# Minibinder variants against a bacterial polymerase beta nucleotidyltransferase domain-containing protein

Target sequence: MELKYYPADKLKEEILKILNKYLDLSKYKVFFFGSRVYGNFDDRGDVDVGIEGPEIPVEIKFKIEEELENLPILYKIDFVDFNNVDEDFKKIAKKKVEYIN

Starting binder: GKEVRDMILDAETVKKLPIRIRQNGNRLIAAFIDEDGNYINLVITRKDGKTTVEVVQPIPDAAPVNVTVTDEGIELLEALQ

The predicted pose of the binder on its target:
């Protein structure tokens, strides 16, 4: 996954740093998905981050989302818990992903 | 090379740069690539008619850039270390 105005490897590092505050990342798969991975994206589009693993308490998801929103970067990060998506969405989105961890 | 590399972001220069802007709470985030290819993010906070600008450089090896806000615009100056 490539970004025009930010180094993608640095963004991966910053996302993982936030998640590691709240989660044991050895128990989770974290990945980019969506239009930026498929190669058909708008430069202004969001960065879609998916997570799979044990259930995450809603309070923890809110804290993660808040910290991701506060990153001093151009891009908005959409954080998606794949435990909460239907199977058709999961099947389509996971055809092509880029794992972060 | 120069002893100090600088970039001045006055209003006319800003209009010509490939800037992307995102609002995040009481802040605007702008991003561009400087003439040397370095990633520059600006965190622009507006409060009570006052504008402050903070420079965020995501790659730590890049030469540090100082920011000054003046009546004429935003000045970015590379500091020699």
């Amino acid at each position: 996954m490539e970004l025009k105005y930010y180094p993608a490897d640095k963004l991966k590092e910053e996302i993982l740093k936030i998640l590691n505050k709240y989660l044991d990342l050895s128990k989770y798969k974290v990945f980019f998905f969506g239009s930026r991975v498929y190669g058909n994206f708008d430069d202004r589009g969001d960065v879609d981050v998916g997570i799979e693993g044990p259930e995450i308490p809603v309070e923890i998801k809110f804290k993660i989302e808040e910290e991701l929103e506060n990153l001093p970067i151009l891009y908005k990060i959409d954080f998606v818990d794949f435990n909460n998506v239907d199977e058709d969405f999961k099947k389509i989105a996971k055809k092509k992903v880029e794992y972060i961890n | 090379g120069k002893e100090v590399r600088d970039m001045i972001l006055d209003a006319e220069t800003v209009k010509k740069l490939p800037i992307r802007i995102r609002q995040n709470g009481n802040r605007l985030i702008a991003a561009f690539i400087d003439e040397d290819g370095n990633y520059i993010n600006l965190v622009i906070t507006r409060k009570d008619g006052k504008t402050t600008v903070e420079v965020v450089q995501p790659i730590p090896d890049a030469a540090p850039v100082n920011v000054t806000v003046t009546d004429e615009g935003i000045e970015l100056l590379e500091a020699l270390q």

All structures and effects on binding described here are computed predictions, not measurements.

1. The starting binder is the first reference. F32V shrinks a strand 3 phenylalanine that only grazes target Y5. In the computational screen, the mutation is predicted to weaken binding, and the variant cannot be placed reliably on the target. So marginal a contact does not explain the loss; the ring may instead support the binder's fold.

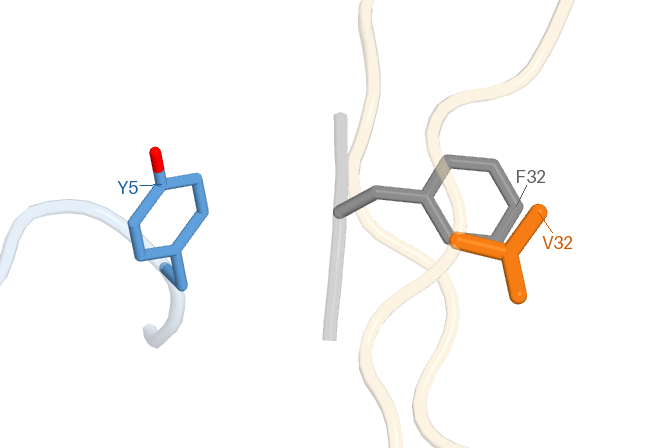
F32V near target Y5, with the variant laid onto the reference pose, the old side chain gray, the new one orange and target residues blue. These views use one predicted model apiece and draw its polar contacts as dashes; the text follows the consensus of the predictions, so the two can differ.

2. N24Q lengthens a strand 2 residue that hydrogen-bonds to the backbone of target E69, while P58R replaces a loop proline resting on target Y6 and P7. The predicted effect is weaker binding, with no dependable bound arrangement. Glutamine may overreach the backbone, or arginine may suit the ring-lined patch poorly.

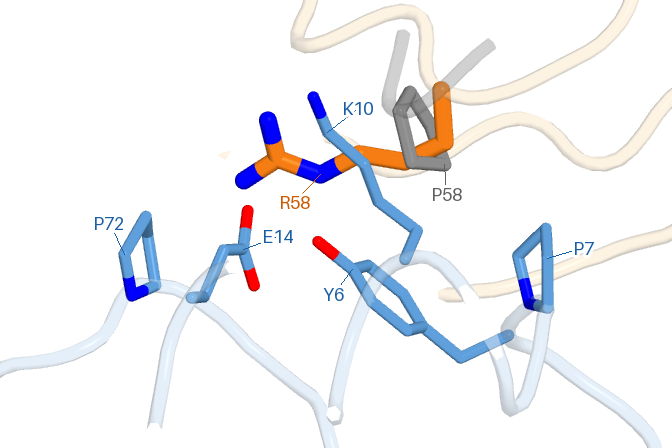
P58R with target Y6, P7, K10, E14 and P72.

3. N24E changes the same hydrogen-bonding residue, and Y39E replaces a strand 4 tyrosine lying against target Y5, Y6 and P7. This pair is expected to worsen binding and yields no credible complex. Glutamate can neither donate asparagine's hydrogen bond nor match tyrosine's broad surface, so either mutation could be responsible.

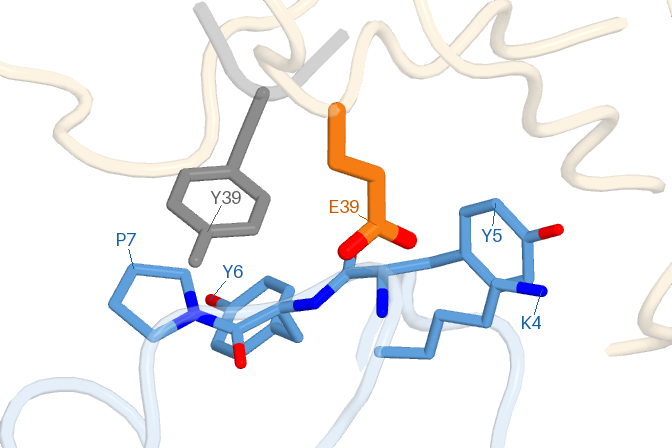
Y39E laid onto the reference pose, with target K4, Y5, Y6 and P7.

4. R27L replaces a strand 3 arginine that hydrogen-bonds to the backbone of target N70, and I59L reshapes a loop residue touching target P7. As modelled, this variant binds less tightly than the reference, and its placement is uncertain. Leucine's inability to make that hydrogen bond is a plausible cause, though I59L may contribute.

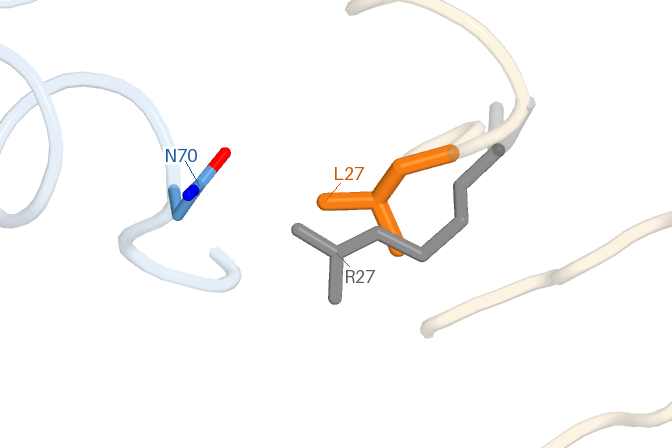
R27L beside target N70.

5. I29R puts a charge on strand 3 where isoleucine meets target P72 and I73, and Y39I removes the ring next to target Y5, Y6 and P7. In the screen, the pair is predicted to weaken binding and gives no reliable complex. Burying arginine against nonpolar residues may be costly, but its effect cannot be separated from that of Y39I.

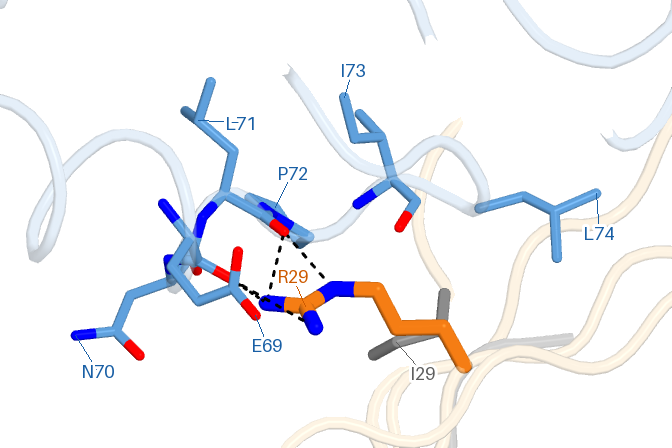
I29R with the target stretch from E69 to L74.

6. A31L enlarges a strand 3 alanine tucked against target Y5 and L74, and V56W enlarges a strand 5 valine touching target P72. The expected effect is that binding gets weaker. No bound position is well defined, and either larger side chain could be crowding the interface.

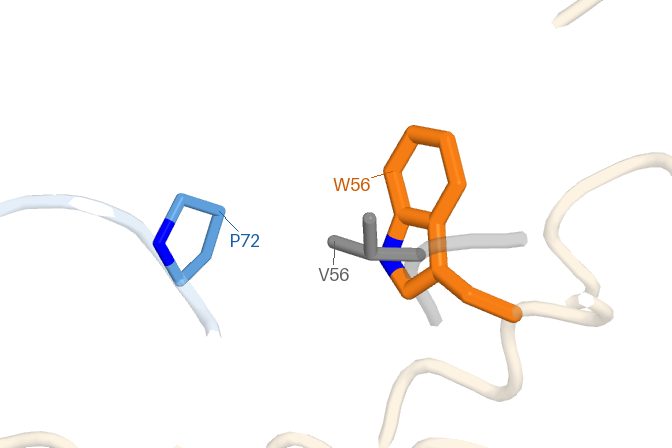
V56W laid onto the reference pose, beside target P72.

7. P58A alone removes the proline ring that sits against target Y6 and P7. The mutation tends to worsen predicted binding and leaves the complex poorly defined. Proline probably contributes through packing, through stiffening the binder's loop, or both.

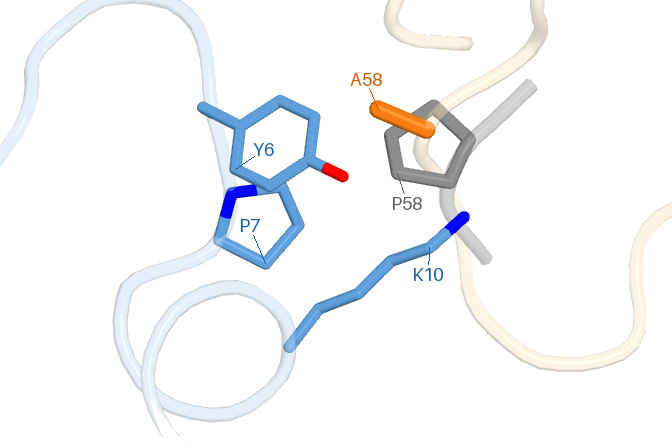
P58A with target Y6, P7 and K10.

8. I21T alters a strand 2 residue at the fringe of target L74, and P58I replaces the proline on target Y6 and P7. This variant is predicted to bind more tightly and becomes the reference. Binder I58 keeps both contacts and reaches target K10, T21 stays peripheral, and binder R22 gains a hydrogen bond to the backbone of target L74. Strand 2 may sit more favorably, but neither mutation can be credited alone.

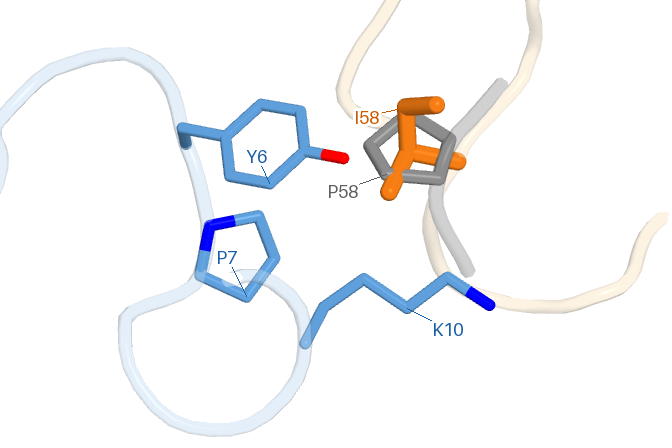
P58I with target Y6, P7 and K10.

9. R20M and R22D remove two strand 2 arginines. R20 lies on target Y5 and L74, near the like charge of target R44; R22 hydrogen-bonds to the backbone of target I73 and L74 and leans on L74 and Y75. In the screen, the pair is predicted to weaken binding. M20 touches target L74 and Y75, and binder P18 picks up target Y5 and L74, but D22 makes no lasting contact. Losing R22's hydrogen bonds may outweigh any relief of repulsion.

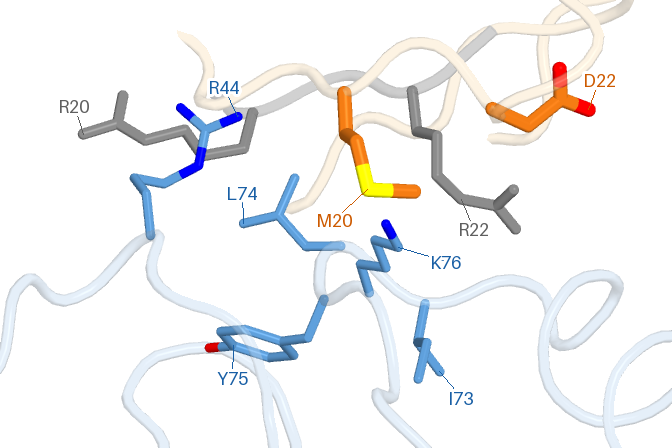
R20M and R22D with target R44 and I73 to K76, the old binder laid onto the new pose.

10. R22K swaps that backbone-binding arginine for lysine, and I29T puts a smaller, polar residue against target P72 and I73. The predicted effect is much weaker binding, with no trustworthy complex. Lysine keeps the charge but may not bridge several backbone groups as arginine does, while threonine offers less nonpolar surface.

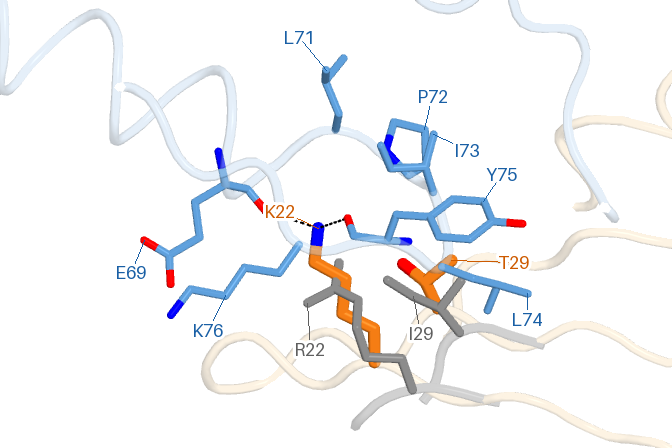
R22K and I29T with target E69 and L71 to K76.

11. I33H replaces a strand 3 isoleucine that just brushes target K4. The mutation leaves predicted binding about the same, so the reference stands. H33 hydrogen-bonds to the backbone of target K4 and rests against K4 and Y5, and binder A31 also meets Y5. These gains may be offset as binder N41 and V56 lose their contacts with target P72.

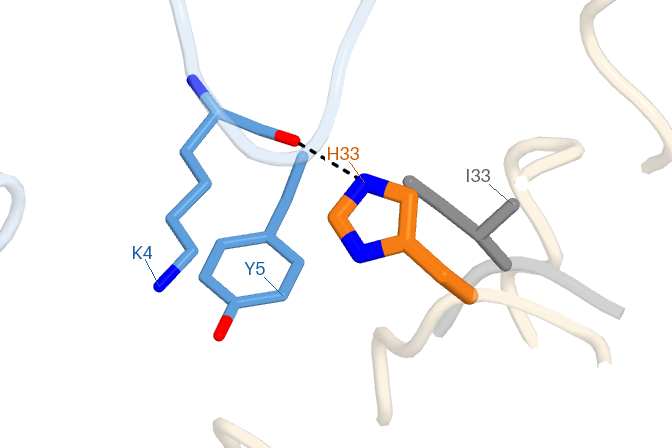
I33H with target K4 and Y5.

12. R22W puts a bulky ring where arginine bonds to the backbone of target I73 and L74, and Y39Q replaces the tyrosine on target Y5, Y6 and P7. The variant is computed to bind far less tightly than the reference and has no convincing placement. Tryptophan probably cannot reproduce arginine's hydrogen bonds, and glutamine may cost nonpolar packing.

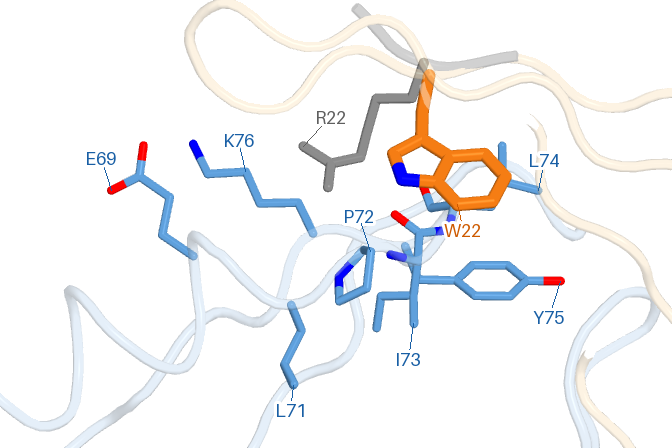
R22W laid onto the reference pose, with target E69 and L71 to K76.

13. R22M changes only the arginine that runs along target I73, L74 and Y75. In the screen, the mutation is predicted to weaken binding greatly and gives no dependable complex. Methionine is long and flexible but lacks charge and side-chain hydrogen-bond donors, which suggests that arginine's polar tip is what matters here.

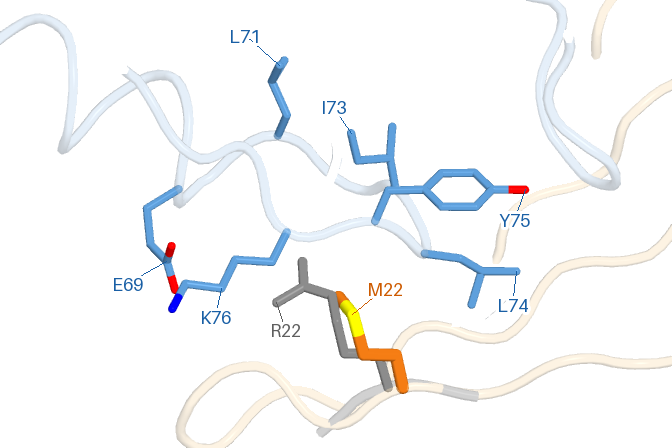
R22M with target E69, L71 and I73 to K76.

14. I33H, at the edge of target K4, is now paired with Y39L, at the tyrosine covering target Y5, Y6 and P7. The expected effect is stronger binding, and both mutations join the reference. H33 contacts target K4 and Y5, and L39 contacts target Y5 and Y6. Binder R22 gains a hydrogen bond to the backbone of target L71 and binder A31 meets target Y5, while binder N41 and V56 again release target P72. Since I33H alone is predicted to be about neutral, Y39L appears to make the difference, at least alongside histidine, perhaps by fitting more compactly around target Y5.

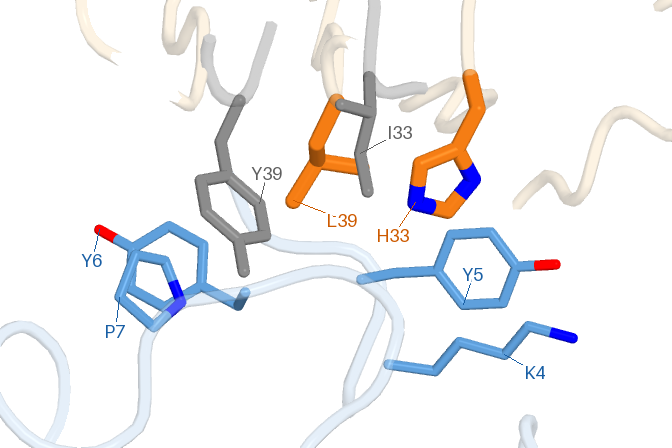
Y39L and I33H with target K4, Y5, Y6 and P7.

15. R20H replaces an arginine that now forms a salt bridge with target D43 and lies against target Y5, R44 and L74. L80G removes a helix 2 side chain that skims target R44. The pair is expected to worsen binding greatly. H20 keeps the packing and hydrogen-bonds to target Y5 but loses the salt bridge, and G80 has no stable contact. Binder R22 gains contact with target K76, and binder N24 a hydrogen bond to target N70. The lost charge pair, or a helix loosened by glycine, may outweigh these additions.

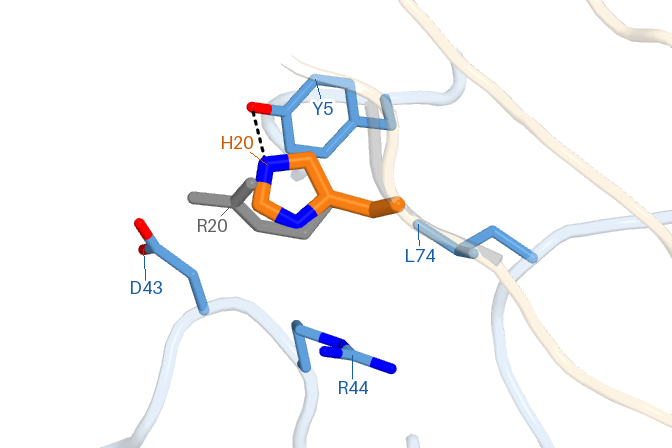
R20H with target Y5, D43, R44 and L74.

16. I58P restores the loop proline at a position where isoleucine, in the current reference, no longer holds a steady target contact. This variant is predicted to bind far more tightly and becomes the reference. P58 sits on target Y6 and P7, binder R22 gains target K76, and binder I29 gains target L74. Proline probably shapes the loop to fit this patch, consistent with variant 7. The gain in variant 8 may therefore owe more to I21T, or the preference at position 58 may depend on its neighbors.

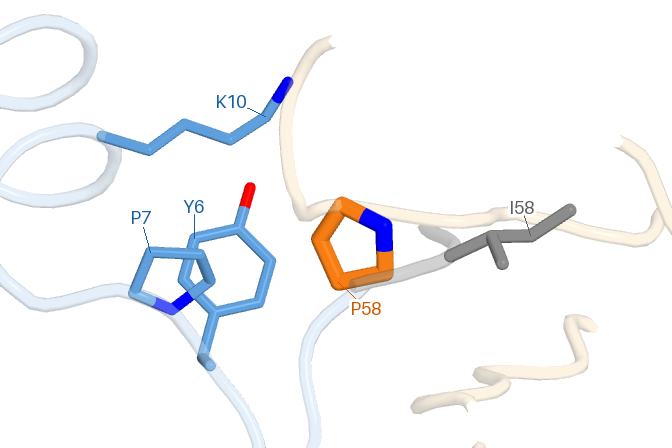
I58P with target Y6, P7 and K10, the old binder laid onto the new pose.

Variant 16 is the best overall. It differs from the start by I21T, I33H and Y39L, has a confidently modelled interface, and is predicted to bind far better than the starting binder.

Final binder: GKEVRDMILDAETVKKLPIRTRQNGNRLIAAFHDEDGNLINLVITRKDGKTTVEVVQPIPDAAPVNVTVTDEGIELLEALQ

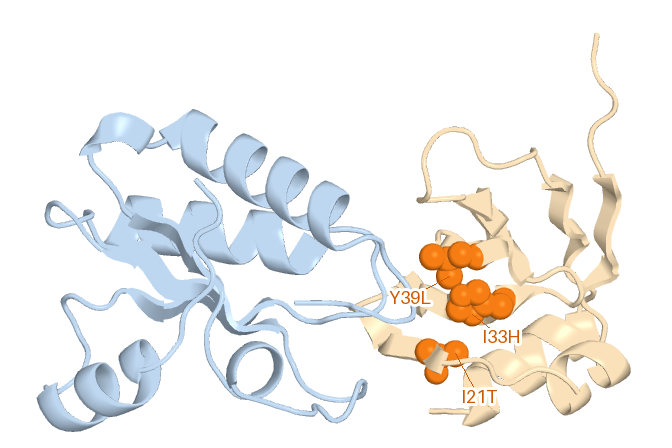
The whole final complex, with the target pale blue, the binder pale orange and the side chains that differ from the start as orange spheres.

The predictions favor a binder that grips two target stretches, K4 to P7 and E69 to K76. Binder position 22 calls for arginine, which forms a salt bridge with target E69 and hydrogen-bonds to the backbone of target I73 and L74. Binder N24 and R27 add hydrogen bonds to the target backbone, and binder R20 pairs with target D43, although these three are only ever mutated alongside other positions.

For packing, the predictions favor proline at binder position 58 against target Y6 and P7, and leucine at 39 with histidine at 33 around target Y5. Paired mutations also suggest keeping a nonpolar residue at 29 and a small one at 31. The predictions argue against replacing R22, trimming P58 to alanine or shrinking F32, and more tentatively against charge at 29 or 39 and extra bulk at 31 or 56.